Client: A lone tryptophan sits among the many charged side chains at our site on a PIN domain-containing protein. We start from a 69-residue minibinder with three helices.

Target: MIHSVRFICVLDTNVIYPIEIRDLLFWFAHYDLYTPKWSEHIFDEWAEVMKRKGVSEEEISKRLAKANKAFPDAFVSNYSGLISGLELPDKNDRHVLAAAIKTNANVIVTNNIKDFPKAYLSSFGLSAKTADDFLTDIIDLNPEEAIKAFKEMVLYRRNPDLDEFEVLDILRKRGLKDTADFLHSQL

Starting binder: QSPEEDAADELAYQQETLADKLDDAMEEAGLIGTEEYKEQMDLAYKNFVENLSDEDRELFESVYGVYEQ

Structure prediction before any mutation:
Amino acid sequence: MIHSVRFICVLDTNVIYPIEIRDLLFWFAHYDLYTPKWSEHIFDEWAEVMKRKGVSEEEISKRLAKANKAFPDAFVSNYSGLISGLELPDKNDRHVLAAAIKTNANVIVTNNIKDFPKAYLSSFGLSAKTADDFLTDIIDLNPEEAIKAFKEMVLYRRNPDLDEFEVLDILRKRGLKDTADFLHSQL
Amino acid sequence: QSPEEDAADELAYQQETLADKLDDAMEEAGLIGTEEYKEQMDLAYKNFVENLSDEDRELFESVYGVYEQ
Repeated sequence: MIHSVRFICVLDTNVIYPIEIRDLLFWFAHYDLYTPKWSEHIFDEWAEVMKRKGVSEEEISKRLAKANKAFPDAFVSNYSGLISGLELPDKNDRHVLAAAIKTNANVIVTNNIKDFPKAYLSSFGLSAKTADDFLTDIIDLNPEEAIKAFKEMVLYRRNPDLDEFEVLDILRKRGLKDTADFLHSQL
Repeated sequence: QSPEEDAADELAYQQETLADKLDDAMEEAGLIGTEEYKEQMDLAYKNFVENLSDEDRELFESVYGVYEQ
């Protein structure tokens, strides 16, 4: 069994709720390319986004349960006591940082980089990366397994049957341009 | 997030929700992995796109491509 270098990463709500970004992040996690972490608060925010987009409470509950079943060790708890001591540009993001500190994460994956100042995060041994930058770094560290995970994602698409290049075009349009270009170069 | 990106997310969630409901029904019927399963999933996708307004269909297809059987 081959073990790659593993990053412990808290996934912010804004990289989970976009379906295409979430799917690639989850397939990479399924292939053990990194260790995903999230919290009840992150999932509450995701549930609220889904509700605003018209998803029923029943379907929201099923989607959250499926994610926790797929990654049973991702759930972080008992971080709320850290929140009041943290300073971020948006106080509503402090729960993400608190969860990352609690679980000894290496990276916060978020598309709101400006909300997580580099110097401050470095004092906790953390960095923040966009989903696009994070995924390109993961591909660079383990290109063979990353390509395998991407190809399995394409293979298991329910509909429509798209080839790998058509899926890459979707990823480019949905915020993963550098990731899609990198994967394309490995095909 | 721009209004167009937000609209694309809404359409993607609508499509995924319909697909998930059909997937659950097909799993209960024991049809996962059959040709009927594939045919029903493809038909559901086609019907979803065909029932969109002209504006929503144009946006959806600009992101996800035009599906032709």

Consultant: Every structure and effect on binding here is computed, not measured.

Client: After E16H+D20S, does the binder bind more or less avidly?

Consultant: Far less avidly, the prediction suggests. Both original acids, on binder helix 1, form salt bridges with target R63, while E16 also pairs with target R22 and D20 with target R158. The variant cannot be placed reliably, so neither edit can be singled out.

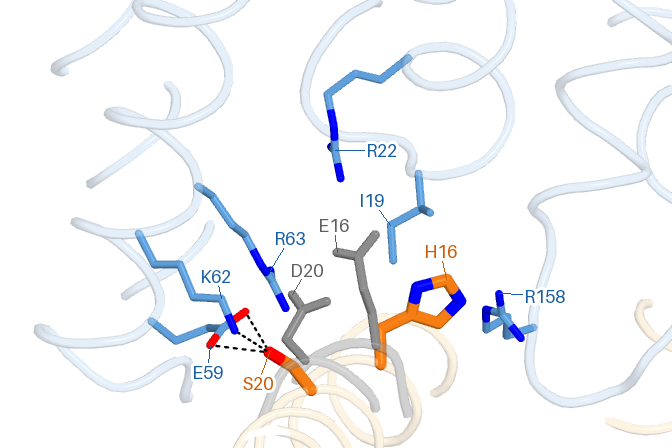
E16H+D20S, with old side chains gray, new ones orange, and target residues including R22, R63 and R158 blue. Each close-up shows one of several predicted models, with close polar atoms joined by dashes; the text follows the consensus of the predictions, so the two can differ.

Client: Does E16I+Y45R lose or gain affinity?

Consultant: It loses a great deal of predicted affinity, and its position is uncertain. Isoleucine cannot form E16's salt bridges, and on helix 2 a flexible cation replaces a ring that rests against target N159 and P160.

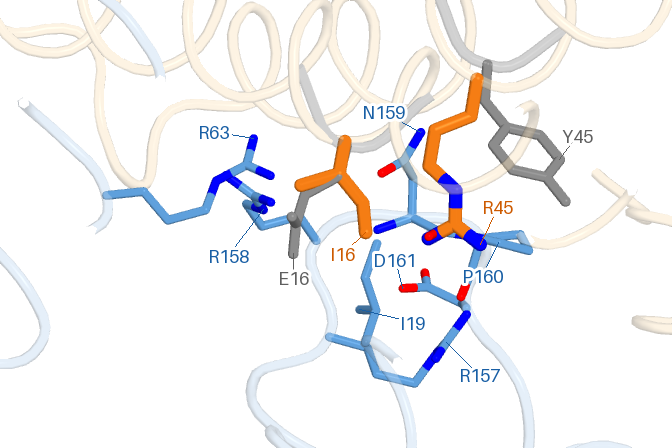
E16I+Y45R overlaid on the earlier pose, near target R63, N159 and P160.

Client: Does K21F+D24A undermine what the binder already does well?

Consultant: Yes, severely, with no dependable complex predicted. Originally, binder K21 lies against target E59 and binder D24 pairs with target K62. Hydrophobic replacements may suit this charged patch poorly.

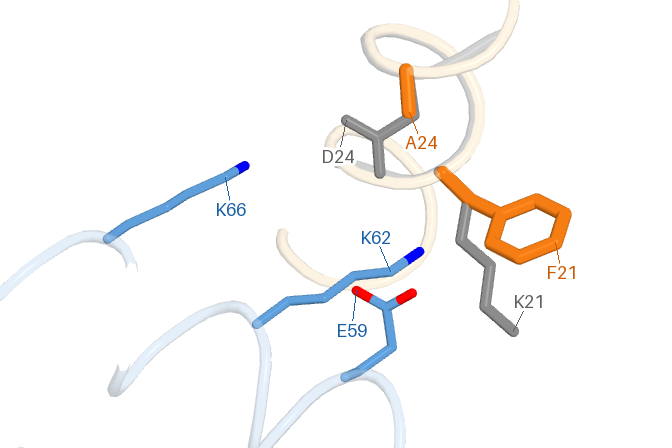
K21F+D24A overlaid on the earlier pose, beside target E59, K62 and K66.

Client: Does E16Q+D24E hold on more tightly?

Consultant: Seemingly not; its predicted grip loosens. Binder Q16 still touches target I19 but forms no salt bridges, and the longer E24 only grazes target K62. Binder D20 also loses target R63, although binder D23 gains a bridge to target R158.

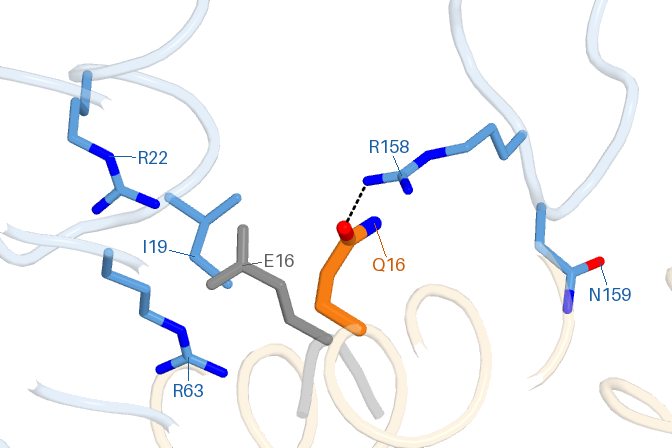
E16Q beside target I19, R22 and R63.

Client: Is D6E+Y13F an upgrade?

Consultant: No, a large predicted downgrade, without a trustworthy placement. Binder D6 pairs with target K53. Binder Y13 nestles among target Y17, I19, M50 and V55, hydrogen bonding to R22, the tryptophan W46 and the Y17 backbone. Losing its hydroxyl is plausibly costly, though the longer acid may contribute.

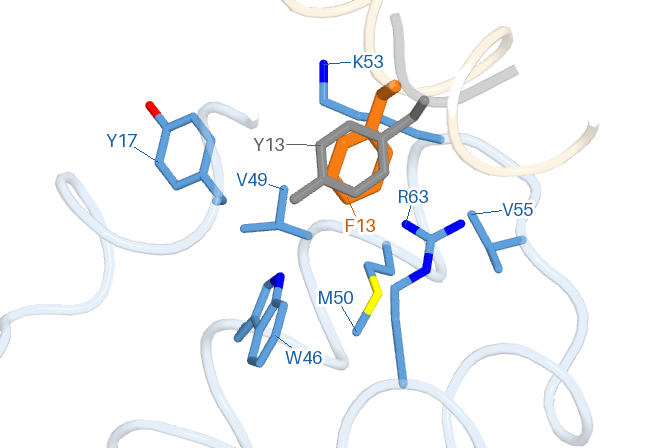
Y13F among target Y17, W46, M50 and V55.

Client: We are deciding what to keep, so should Q1Y+M41P bind worse than the best design so far?

Consultant: Yes, far worse in the prediction, with its docking unresolved. Binder Q1 hydrogen bonds to target Y17, and binder M41 leans on target R158 and N159. Proline may distort helix 2 there.

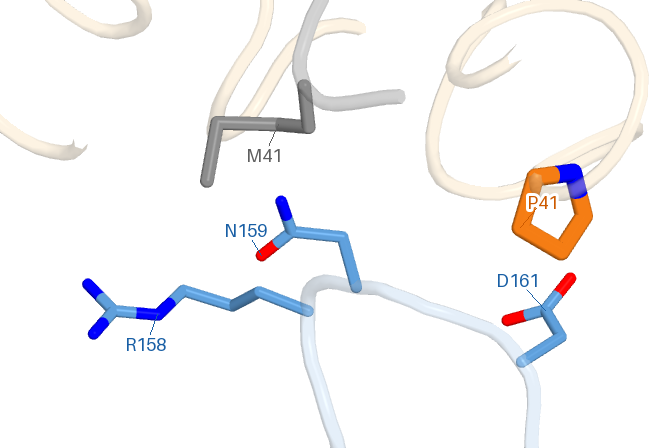
M41P overlaid on the earlier pose, near target R158, N159 and D161.

Client: After K21A+Y64G, is binding more or less avid?

Consultant: Much less avid, with no convincing arrangement predicted. On helix 3, Y64 contacts target I170 and hydrogen bonds to target E20. Glycine removes that side chain and may loosen the helix, while alanine shortens the reach toward target E59.

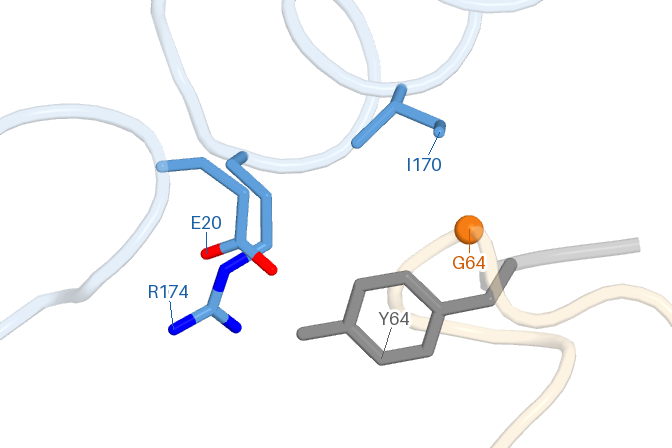
Y64G beside target E20, I170 and R174.

Client: Does E5R+D6K lose or gain affinity?

Consultant: Predicted affinity falls sharply. Binder E5 skims target R174 and binder D6 pairs with target K53, so reversing both charges probably brings repulsion, though the new contacts are unknown.

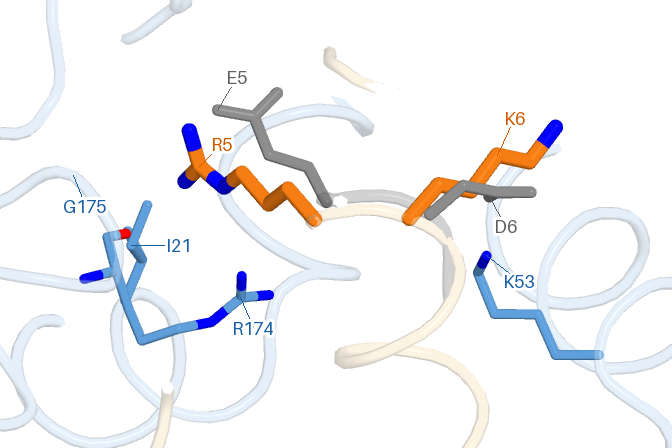
E5R+D6K overlaid on the earlier pose, near target K53 and R174.

Client: Does D9Q+Y13R undermine the interface?

Consultant: Yes, badly, and the prediction offers no settled geometry. Glutamine gives up D9's salt bridge to target R174. Arginine replaces a well-surrounded ring with positive charge near target R22, K53 and R63, a likely mismatch.

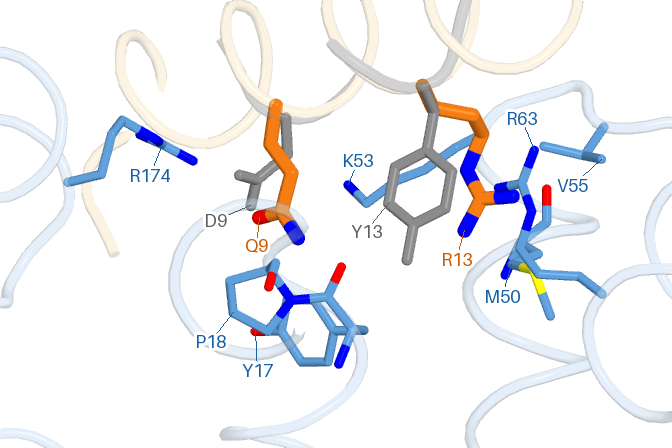
D9Q+Y13R overlaid on the earlier pose, among target Y17, K53, R63 and R174.

Client: Does D9A+A19G hold on more tightly?

Consultant: Seemingly not; its modelled grip loosens. Binder A9 cannot bridge to target R174, and G19, like the alanine before it, hardly reaches target R158. The missing bridge or glycine's flexibility may outweigh gains elsewhere, such as binder E10 pairing with target K53.

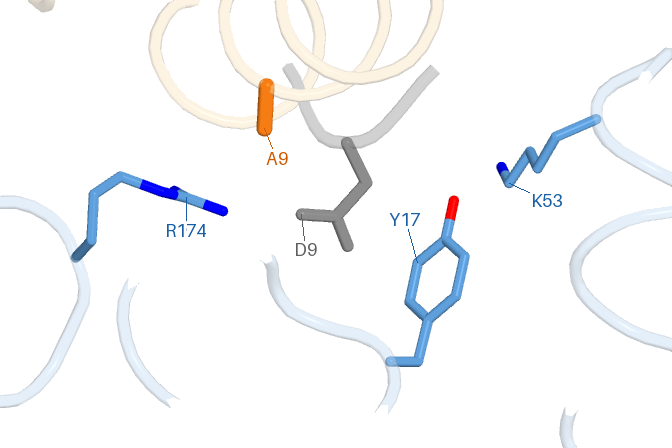
D9A beside target Y17, K53 and R174.

Client: Is Q15F+Y45F an upgrade?

Consultant: No, a steep predicted downgrade, leaving no reliable complex. Binder Q15 only brushes target N159, and F45 retains the ring that meets target P160, so the contacts do not explain it.

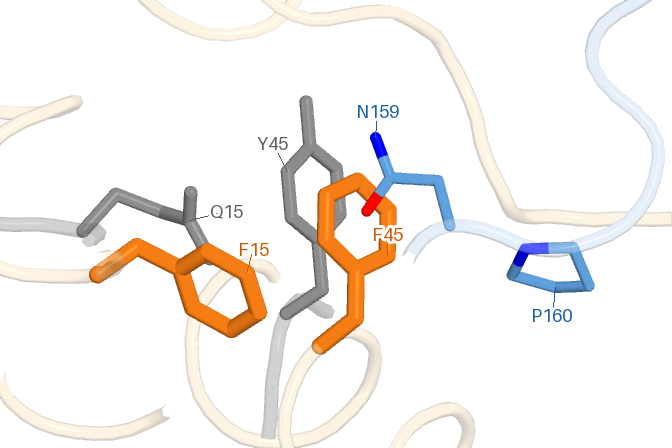
Q15F+Y45F beside target N159 and P160.

Client: Should D24H+M41Y bind worse than the best design so far?

Consultant: Yes, it is expected to bind worse. Binder H24 touches target K62 without the salt bridge. Binder Y41 still meets target R158 and N159 but loses the backbone hydrogen bond to N159. Contact alone may not replace those polar links.

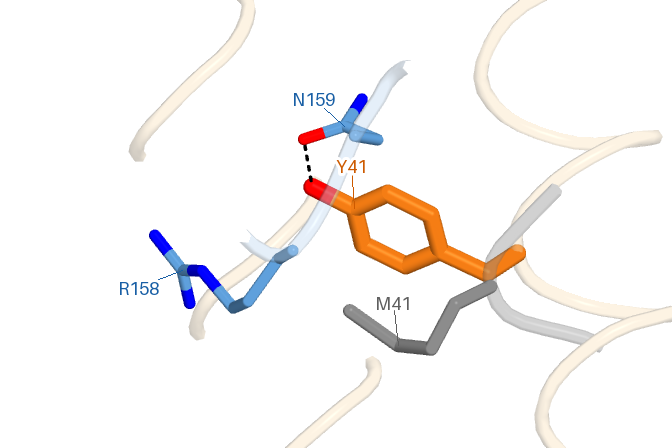
M41Y against target R158 and N159.

Client: After E16K+D23E, is binding more or less avid?

Consultant: Less avid, as modelled. Binder K16 keeps target I19 but trades its salt bridges for a like charge near target R22. Binder E23 now bridges to target R158, apparently without compensating.

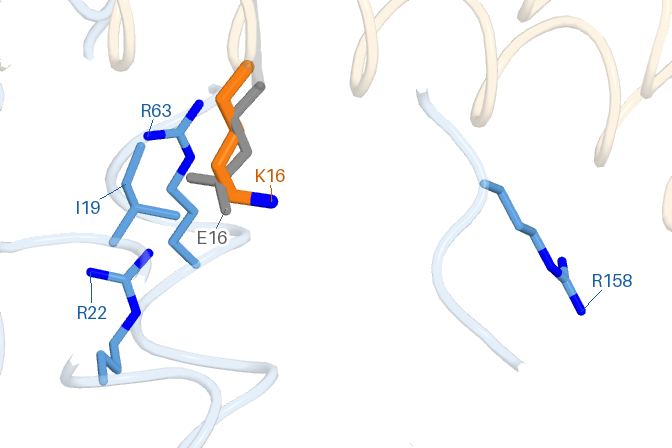
E16K beside target I19, R22 and R63.

Client: Does D6N+E16L lose or gain affinity?

Consultant: It loses heavily in the prediction and finds no clear seat. The edits remove acids paired with target K53, R22 and R63, and their shares cannot be separated. The start remains the best design so far.

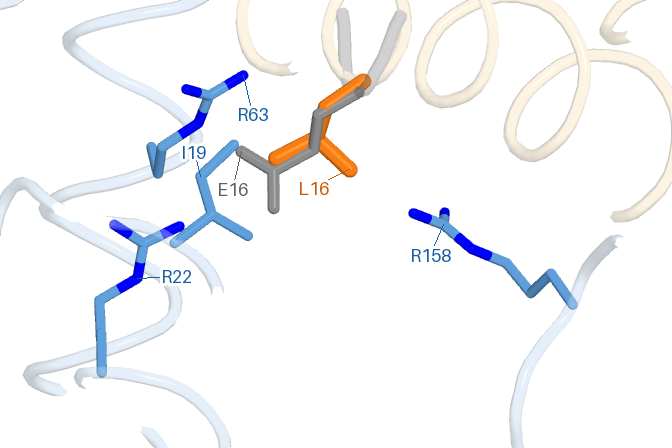
E16L overlaid on the earlier pose, near target I19, R22 and R63.

Client: Does D20N+D42N undermine what that design does well?

Consultant: No, it is predicted to build on it, and both edits carry forward. Binder N20 exchanges its salt bridges for a hydrogen bond to target R158 and no longer holds negative charge near target E59. Position 42, previously a marginal contact, now hydrogen bonds to the backbone of target D161. Neutral amides may sit more comfortably by these acids, though neither edit is isolated. Binder Y37 also gains contact with target R158, while binder M41 loses its backbone hydrogen bond.

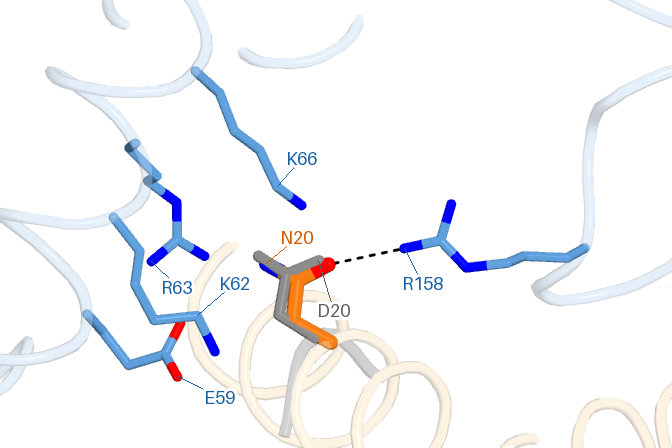
D20N among target E59, R63 and R158.

Client: Does adding A8I+E16S make it hold on more tightly?

Consultant: Seemingly yes, by prediction, so both edits stay. Binder A8 has no steady contact, whereas I8 lies against target R174, plausibly along its hydrocarbon stretch. Binder S16 gives up bridges to target R22 and R63 but hydrogen bonds to R63 and removes a like charge near target D23. Binder M41 regains its backbone bond, while N20 loses its bond to target R158. Either edit could drive the gain.

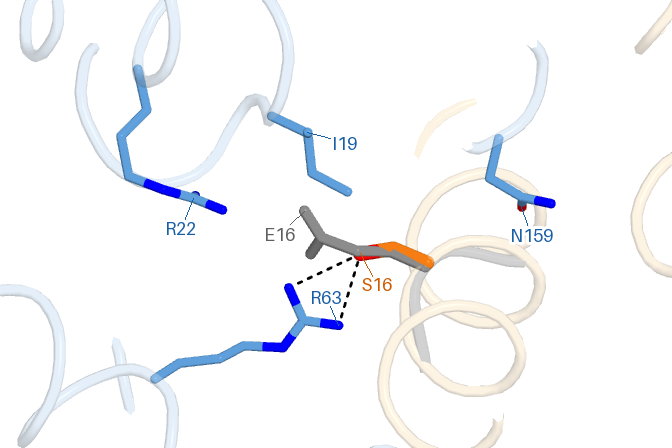
E16S beside target I19, R22 and R63.

Client: Is Q14E+M26L an upgrade?

Consultant: No, more of a predicted sidegrade, and it is not kept. Neither position steadily touches the target before or after, and a new bridge from binder E10 to target K53 brings no evident benefit.

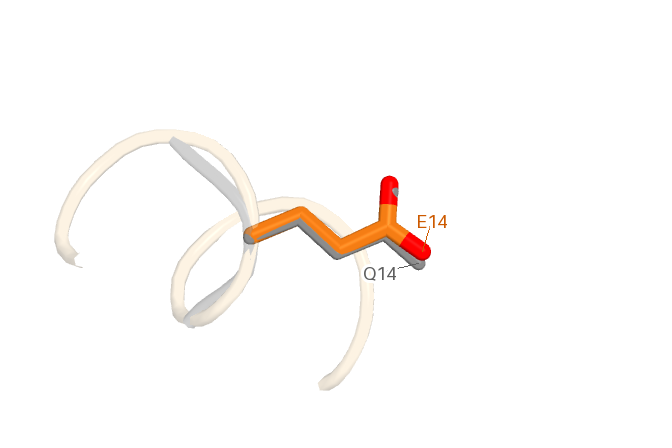
Q14E, with no target residue close enough to draw.

Client: Which design is best overall?

Consultant: A8I+E16S+D20N+D42N, predicted to bind far better than the start, with a confidently modelled interface.

Final binder: QSPEEDAIDELAYQQSTLANKLDDAMEEAGLIGTEEYKEQMNLAYKNFVENLSDEDRELFESVYGVYEQ

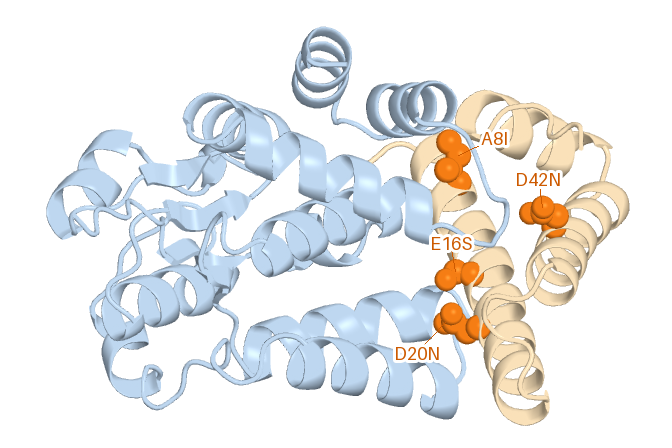
The final complex, with the target pale blue, the binder pale orange and the side chains changed from the start as orange spheres.

Client: What does this target want from a binder?

Consultant: The predictions favor tyrosine at binder position 13, combining packing with hydrogen bonds to target R22 and W46, and acids at 6, 9, 23 and 24 facing target K53, R174, R158 and K62 respectively. They favor binder M41 and Y45 along the target's R158 to P160 loop, binder Y64 against target E20 and I170, and a hydrophobic side chain at 8. At 16, 20 and 42, near target acids, small neutral polar residues do best.

Since all edits come in pairs, advice on single positions is inference. With that caveat, the predictions argue against replacing the tyrosines at 13, 45 and 64, adding positive charge opposite the target's lysines and arginines, placing bulky residues at 16, or putting proline or glycine into the contacting helices.